# Nanobody substitutions against the PPIase domain of trigger factor

The target was the FKBP-type PPIase domain of trigger factor from *Finegoldia magna*.

Target sequence: NDTVSINFKGFVDDKAFDGGEAEDYELVLGSHTFIPGFEEQIVGHNAGDEFDVNVKFPEDYHEDSLKGKDAKFECKINSIKEKVLP

Starting nanobody, numbered sequentially along the chain: QVQLQESGGGLVQAGGSLRLSCAGSGRFSDVPLIAWFRQAPGKEREFVSSITLRGGGTVYRDSVKGRFTIARDNAANAVYLQMNSLKPEDTAVYYCAALGFFRPPDYWGQGTQVTVSS

Modelled complex:
Amino acid sequence: NDTVSINFKGFVDDKAFDGGEAEDYELVLGSHTFIPGFEEQIVGHNAGDEFDVNVKFPEDYHEDSLKGKDAKFECKINSIKEKVLP
Amino acid sequence: QVQLQESGGGLVQAGGSLRLSCAGSGRFSDVPLIAWFRQAPGKEREFVSSITLRGGGTVYRDSVKGRFTIARDNAANAVYLQMNSLKPEDTAVYYCAALGFFRPPDYWGQGTQVTVSS
């Protein structure tokens, strides 16, 4: 359950969409707080890596312009911190 | 588990303003985003605005851009929706919801009625 500091920017039909980007967001791997498939594509990358994550918005998503669409997120891992156990 | 409670709804004339509050409890600090949705009678629930609780992202549906402002107060575990220049078509029950990035909401509040009269 590592914590990853990540930058991401999402695209649908080659256009960036509102709310699709963040910088220095701390994602706890295994938290399942992102769209299914997102975290799985981060596993195996190192700090400093830049890569794409490809996912599909749910058909029942609340934003009509995004629901059911394939999305690509351009990602960068800034840092990785291992879970500290007490 | 996250608990959400809306407040601040009411009756207001067109052109008026209201501020909705969404009070959070439980594991509220773990939530990536809070969003407001609304539902008018006989219509589907629709997205209004969202805010990331860590970081700076806000999103607005086009019909409310420039009129509504979403803001957070992390010390109070609260999110606000300031609604200005209200129109009769803004009449709805407004719900706040907790969600992750790019996924449907996990938790909903009970809703607060907003009625805009002409």

All structures and binding effects described here were computed, and none was measured.

## 1. V59→H/F102→L

Binder V59, in CDR2, packed against target D18, while F102, in CDR3, sat among target F8, F17, G20, F34, I35, F57 and F73. The mutant was expected to be a much weaker binder, and the starting sequence remained the parent.

H59 moved to target G19 and E21. L102 reached target Y61 but lost F8, F17, G20 and F34, suggesting that leucine underfilled this aromatic pocket. Binder E44 also approached the like-charged target D64. Neither substitution could be blamed alone.

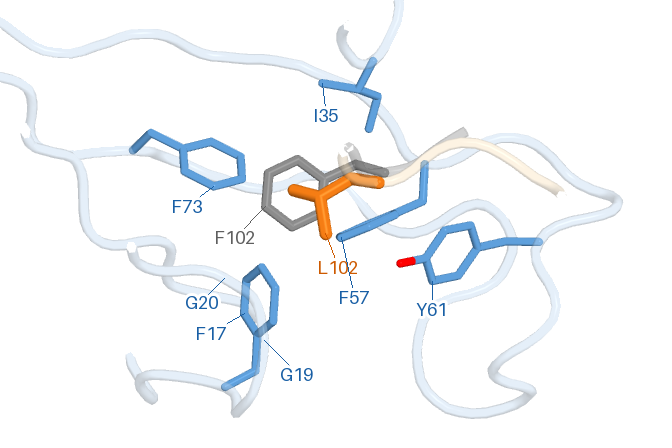
F102→L near target F17, I35, F57, Y61 and F73, with the old side chain gray, the new one orange and target residues blue. Here and below, any dashes link polar atoms that lie close in one sampled model; the text follows the consensus of the predictions, so the two can differ.

## 2. G55→V/F101→M

Binder G55 (CDR2) had no steady contact. F101 (CDR3) packed against target F8, Y25 and F34, and its backbone hydrogen-bonded to those of T33 and I35. The pair was predicted to be helpful and became the parent sequence.

M101 preserved these interactions, so a ring appeared unnecessary there. V55 grazed target A22, E23 and Y25. Either a flexible methionine or a stiffer CDR2 could explain the gain.

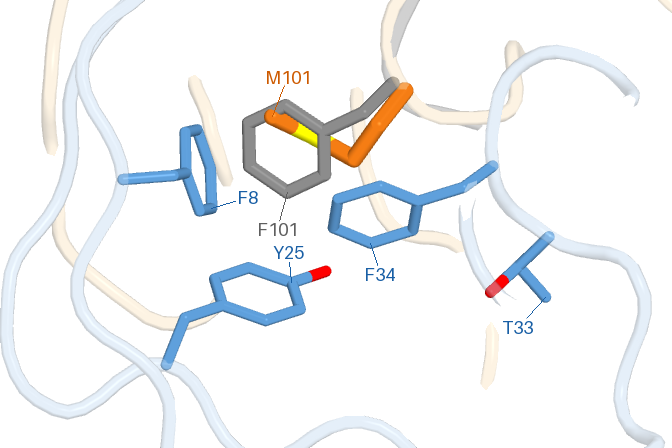
F101→M beside target F8, Y25, T33 and F34.

## 3. R54→S

In the parent sequence, CDR2 residue R54 lay against target Y25 and hydrogen-bonded to the E26 backbone. Predicted affinity was higher with serine, and the substitution was carried forward.

S54 only brushed Y25, and binder M101 lost contact with target F8. The contacts did not explain the gain, although immobilizing a long arginine may have cost more than it returned.

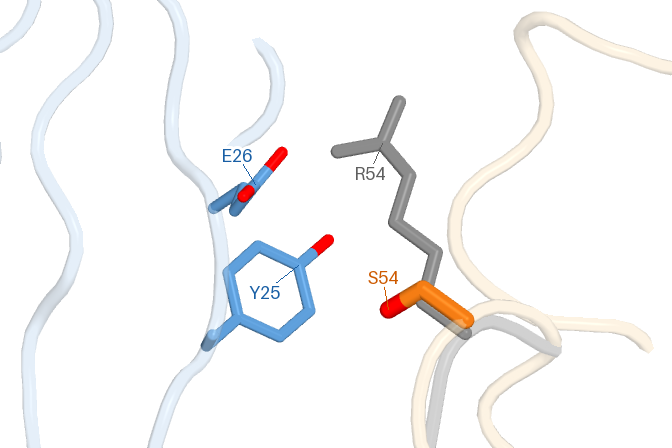
R54→S beside target Y25 and E26.

## 4. F102→Y/P104→Y

Binder F102 occupied the aromatic pocket, and P104, further along CDR3, rested on target P58. Replacing both produced a large predicted loss, and the mutant was discarded.

No reliable binding mode emerged. A hydroxyl may have been poorly accommodated in the pocket, or replacing proline may have disturbed the loop.

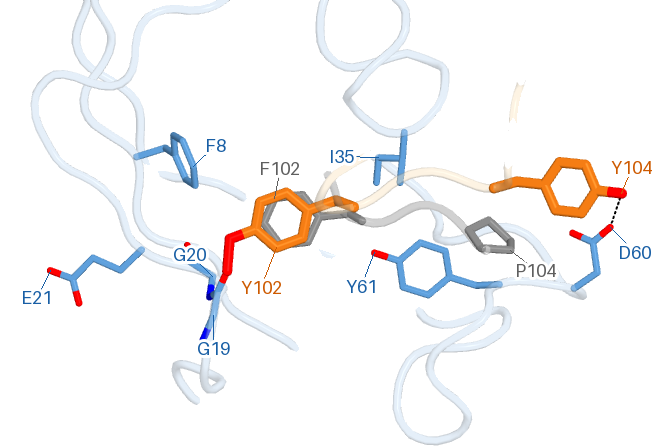
F102→Y/P104→Y with target F8, G19, G20, I35, D60 and Y61.

## 5. P32→T/P104→G

Binder P32 (CDR1) contacted target T33, and P104 contacted target P58. Removing both prolines was predicted to be harmful, so the parent sequence was kept.

T32 only skimmed target Y25 and T33, and G104 made marginal contact with Y61 and H62. Binder F102 lost target F17, and binder R103 lost its hydrogen bond to the F34 backbone. Looser loops were a plausible cause.

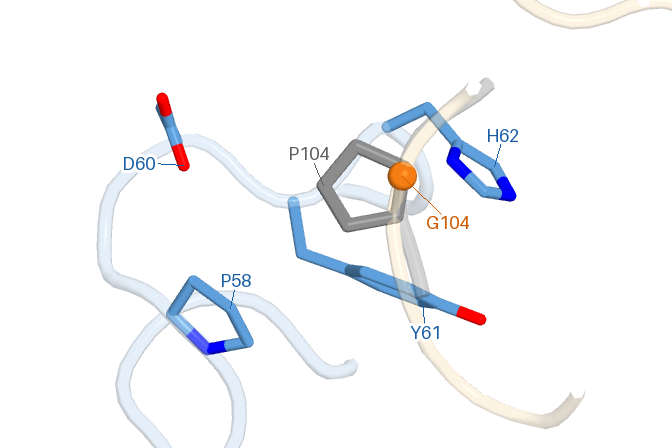
P104→G near target P58, D60, Y61 and H62.

## 6. F102→V

This mutant changed only the binder ring lodged among target F8, F34, I35, F57 and F73. Predicted affinity was far lower, and F102 was retained.

The complex could not be modelled with confidence. Valine was probably too short for the pocket, and this single substitution showed that hydrophobicity alone was insufficient in the model.

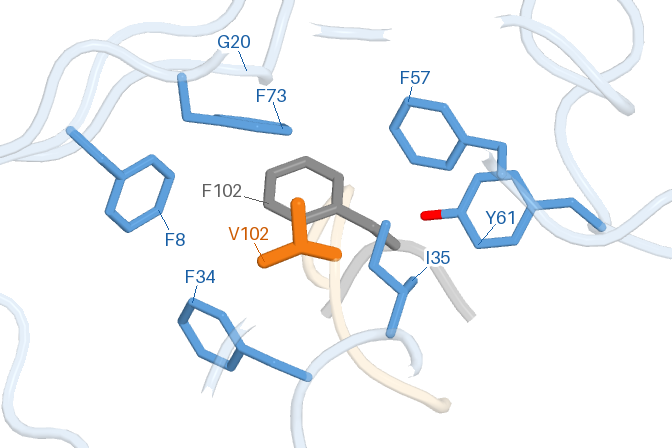
F102→V among target F8, F34, I35, F57, Y61 and F73.

## 7. T52→I

Binder T52, in CDR2, lay against target Y25. Isoleucine was predicted to be harmless but offered no clear gain, leaving the parent sequence unchanged.

I52 kept the Y25 contact, and binder M101 regained target F8. Either β-branched side chain appeared adequate against the tyrosine.

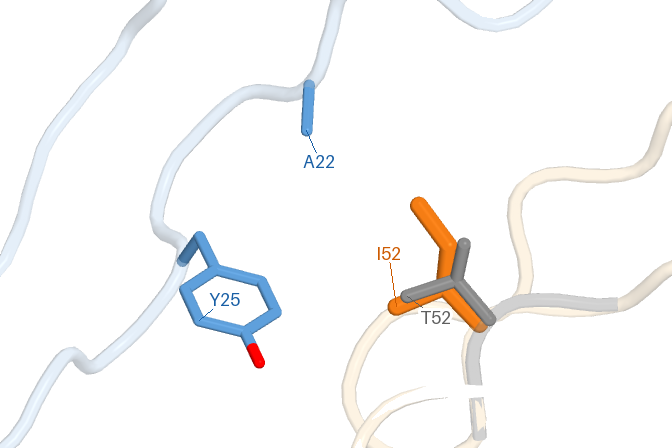
T52→I beside target A22 and Y25.

## 8. V31→I/L53→R

Neither binder V31 (CDR1) nor L53 (CDR2) touched the target steadily. The mutant was expected to be a much weaker binder and was dropped.

I31 remained out of contact, whereas R53 packed against target Y25 and hydrogen-bonded to it and to the E26 backbone. Binder T52 lost Y25, and F102 lost target F34. Arginine may have displaced better interactions, although a contribution from I31 was not excluded.

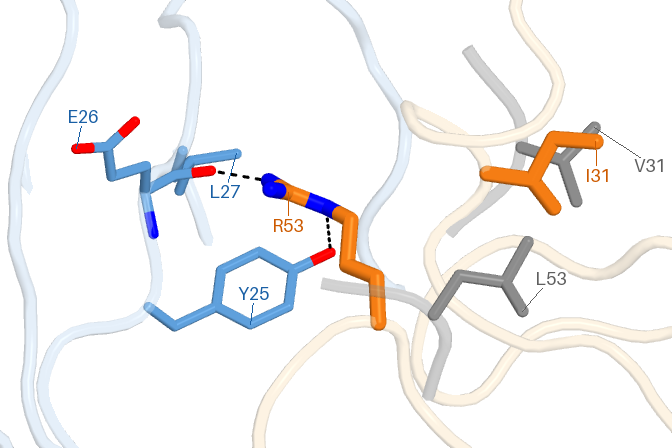
V31→I/L53→R with target Y25, E26 and L27.

## 9. I34→V

Binder I34, in CDR1, had no persistent target contact. Predicted affinity was essentially unchanged with valine, and the parent sequence stood.

V34 also stayed clear of the target, which probably explained why losing a methyl group mattered little.

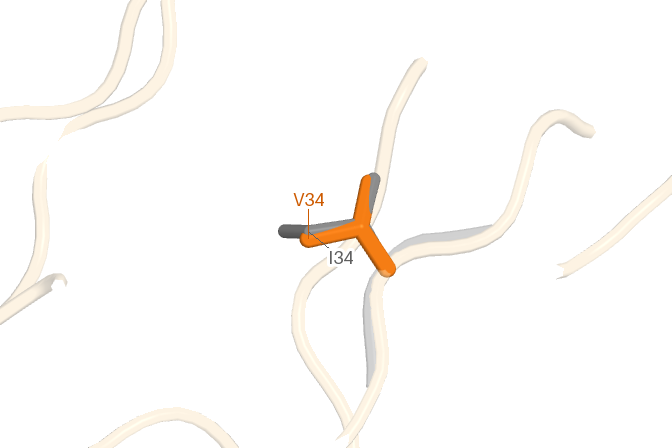
I34→V in the binder, with no target residue near enough to draw.

## 10. V59→H/M101→L

Binder V59 contacted target D18. M101 packed against target Y25 and F34 and paired with the T33 and I35 backbones. The substitutions gave a large predicted loss and were not kept.

L101 maintained these interactions and added target F8, while H59 shifted from D18 to G19. Histidine, also present in mutant 1, was the likelier culprit, but it was never tested alone.

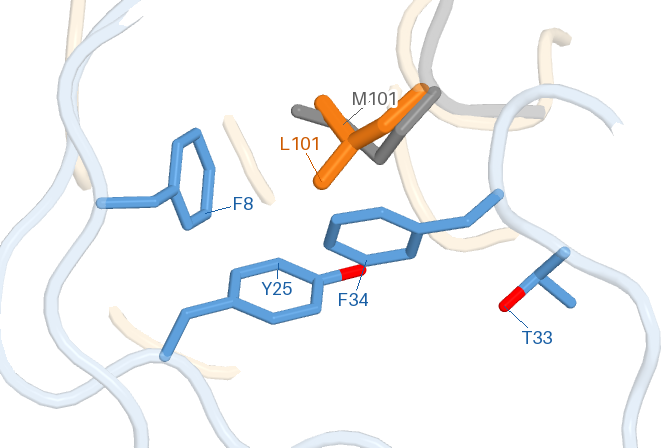
M101→L beside target F8, Y25, T33 and F34.

## 11. R103→Q/P104→Y

In CDR3, R103 lay along target F34 and I35 and hydrogen-bonded to the F34 backbone, while P104 met target P58. The pair was predicted to be very harmful, and the parent sequence was retained.

The binder's placement became uncertain. The same had happened in mutant 4, which shared P104→Y, suggesting that a bulky ring suited this position poorly. Both mutants, however, carried a second substitution.

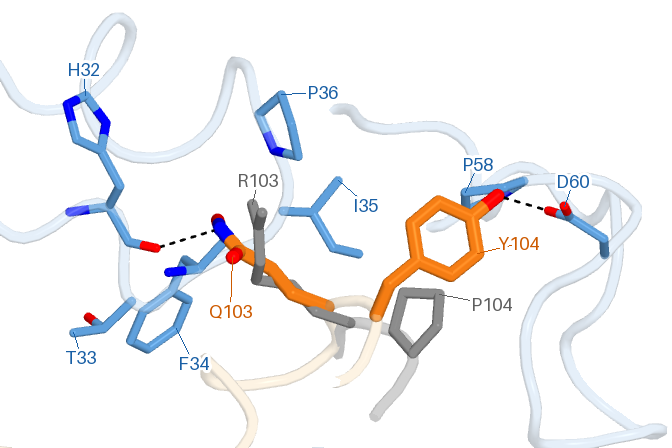
R103→Q/P104→Y near target H32, T33, F34, I35, P58 and D60.

## 12. V59→I/R103→T

Binder V59 rested on target D18, and R103 engaged target F34 and I35. Predicted affinity was much lower, so neither substitution was adopted.

T103 lost the backbone hydrogen bond and made only light contacts. I59 moved to target F8, G19, A22 and Y25. In the binder framework, F47 left target H62, K65 lost its salt bridge to D18, and E44 neared target D64. Such widespread changes suggested that the nanobody had shifted into a less favorable position.

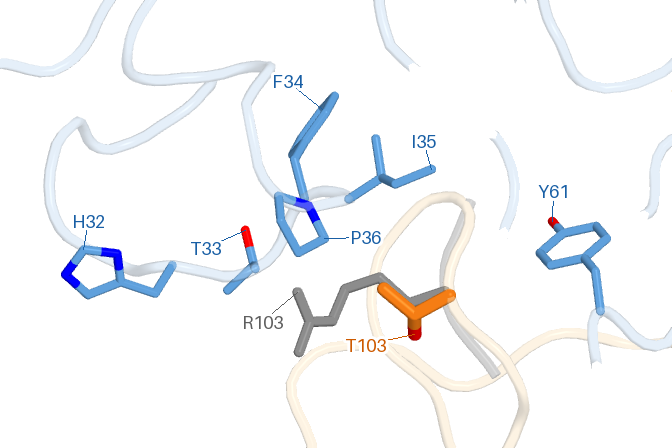
R103→T near target H32, T33, F34, I35, P36 and Y61.

## 13. M101→N

Binder M101 covered target Y25 and F34 beside its backbone pairing with T33 and I35. The asparagine mutant was expected to be a far weaker binder and was set aside.

No dependable pose was obtained. Unlike phenylalanine or methionine, a short polar amide probably could not cover this aromatic surface well enough to repay the cost of shedding water.

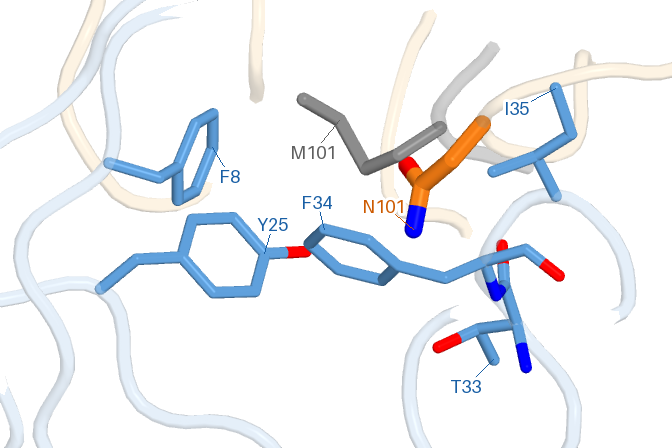
M101→N, overlaid on the parent's pose, with target F8, Y25, T33, F34 and I35.

## 14. G100→N/F102→L

Binder G100 (CDR3) lightly touched target T33, and F102 filled the aromatic pocket. A large predicted loss followed, and the parent sequence stayed in place.

The model gave no trustworthy binding mode. Leucine may again have underfilled the pocket, while a side chain at position 100 could have crowded the loop.

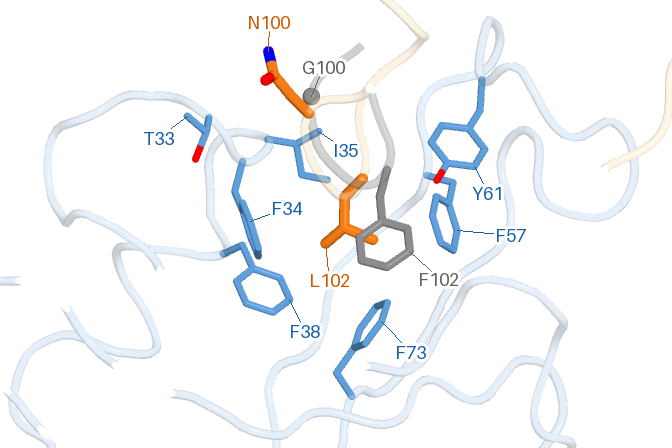
G100→N/F102→L with target T33, F34, I35, F38, F57, Y61 and F73.

## 15. F102→W/R103→T

Binder F102 sat in the pocket, with R103 hydrogen-bonded to the target F34 backbone beside it. Together the substitutions were predicted to be harmless, but they did not displace the parent sequence.

W102 kept most pocket contacts, exchanged target F17 for F38 and hydrogen-bonded to the G19 backbone. T103 again made only glancing contacts. Either tryptophan compensated for losing arginine, or R103→T cost little and mutant 12 had suffered mainly from V59→I.

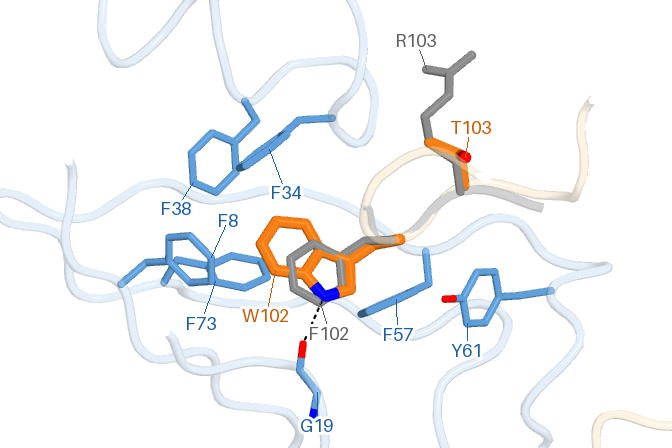
F102→W/R103→T among target F8, G19, F34, F38, F57, Y61 and F73.

## 16. T52→I/G57→N

In CDR2, T52 packed against target Y25, and G57 had no steady contact. The pair gave a predicted gain and became the parent sequence.

I52 stayed on Y25, and N57 hydrogen-bonded to the backbone of target E21, although binder K65 lost its salt bridge to D18. Because T52→I alone had been neutral, the gain probably depended on asparagine, whose amide suited an accessible strand backbone.

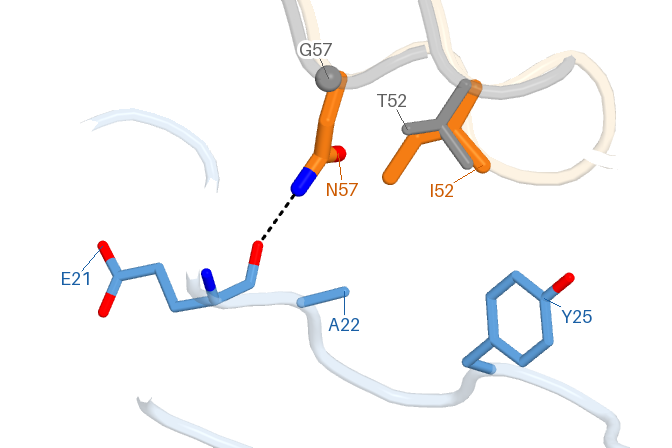
T52→I/G57→N beside target E21, A22 and Y25.

## 17. S54→N/F102→M

Binder S54 grazed target Y25, and F102 occupied the pocket. The mutant was predicted to be strongly harmful and was not carried forward.

N54 packed against Y25 and hydrogen-bonded to the target E26 backbone, as R54 once had. M102 kept target F34, I35, F57 and F73 but lost F8, F17 and G20. Incomplete pocket filling was a likely cause, although N54 may have contributed.

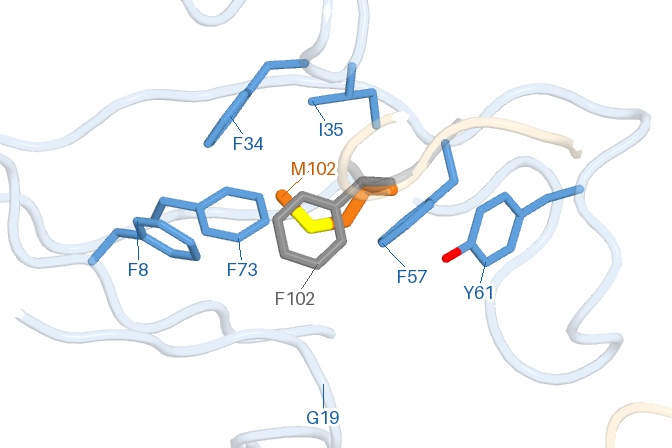
F102→M among target F8, G19, F34, I35, F57, Y61 and F73.

## Final design

Mutant 16 was the best overall, carrying T52→I/R54→S/G55→V/G57→N/F101→M. It was expected to be a much stronger binder than the starting nanobody, and its interface was modelled with confidence.

Final sequence: QVQLQESGGGLVQAGGSLRLSCAGSGRFSDVPLIAWFRQAPGKEREFVSSIILSVGNTVYRDSVKGRFTIARDNAANAVYLQMNSLKPEDTAVYYCAALGMFRPPDYWGQGTQVTVSS

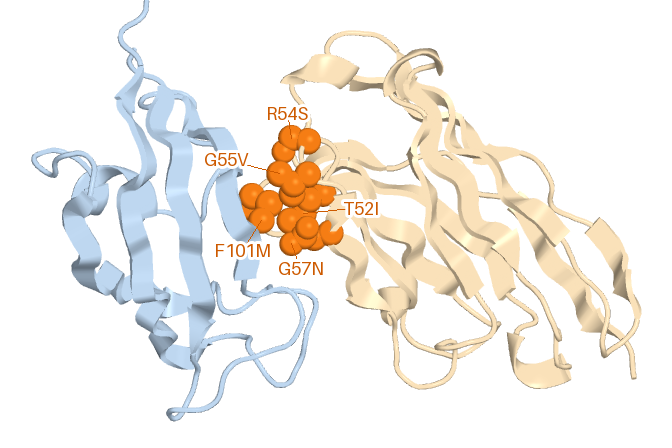
The final complex, with the target pale blue, the binder pale orange and side chains that differ from the start as orange spheres.

## What the predictions favored

CDR3 carried the core of the interface. The predictions favored a large aromatic side chain at binder position 102, in the pocket formed by target F8, F17, G20, F34, I35, F57 and F73. Phenylalanine served, as did tryptophan alongside T103. Position 101 needed a sizeable hydrophobic residue, such as methionine or phenylalanine, against target Y25 and F34, with its backbone paired to T33 and I35. Proline was preferred at 104, near target P58, while arginine at 103 appeared replaceable in at least one context.

In CDR2, the predictions favored threonine or isoleucine at 52 against target Y25, serine over arginine at 54, asparagine at 57 for the E21 backbone, and valine at 59 against D18.

The clearest substitutions to avoid were valine at 102 and asparagine at 101. Leucine, methionine or tyrosine at 102, tyrosine or glycine at 104, larger residues at 59 and arginine at 53 also accompanied predicted losses, though only in paired substitutions. Extra hydrogen bonds at the periphery did not rescue mutants that weakened the packing of residue 102.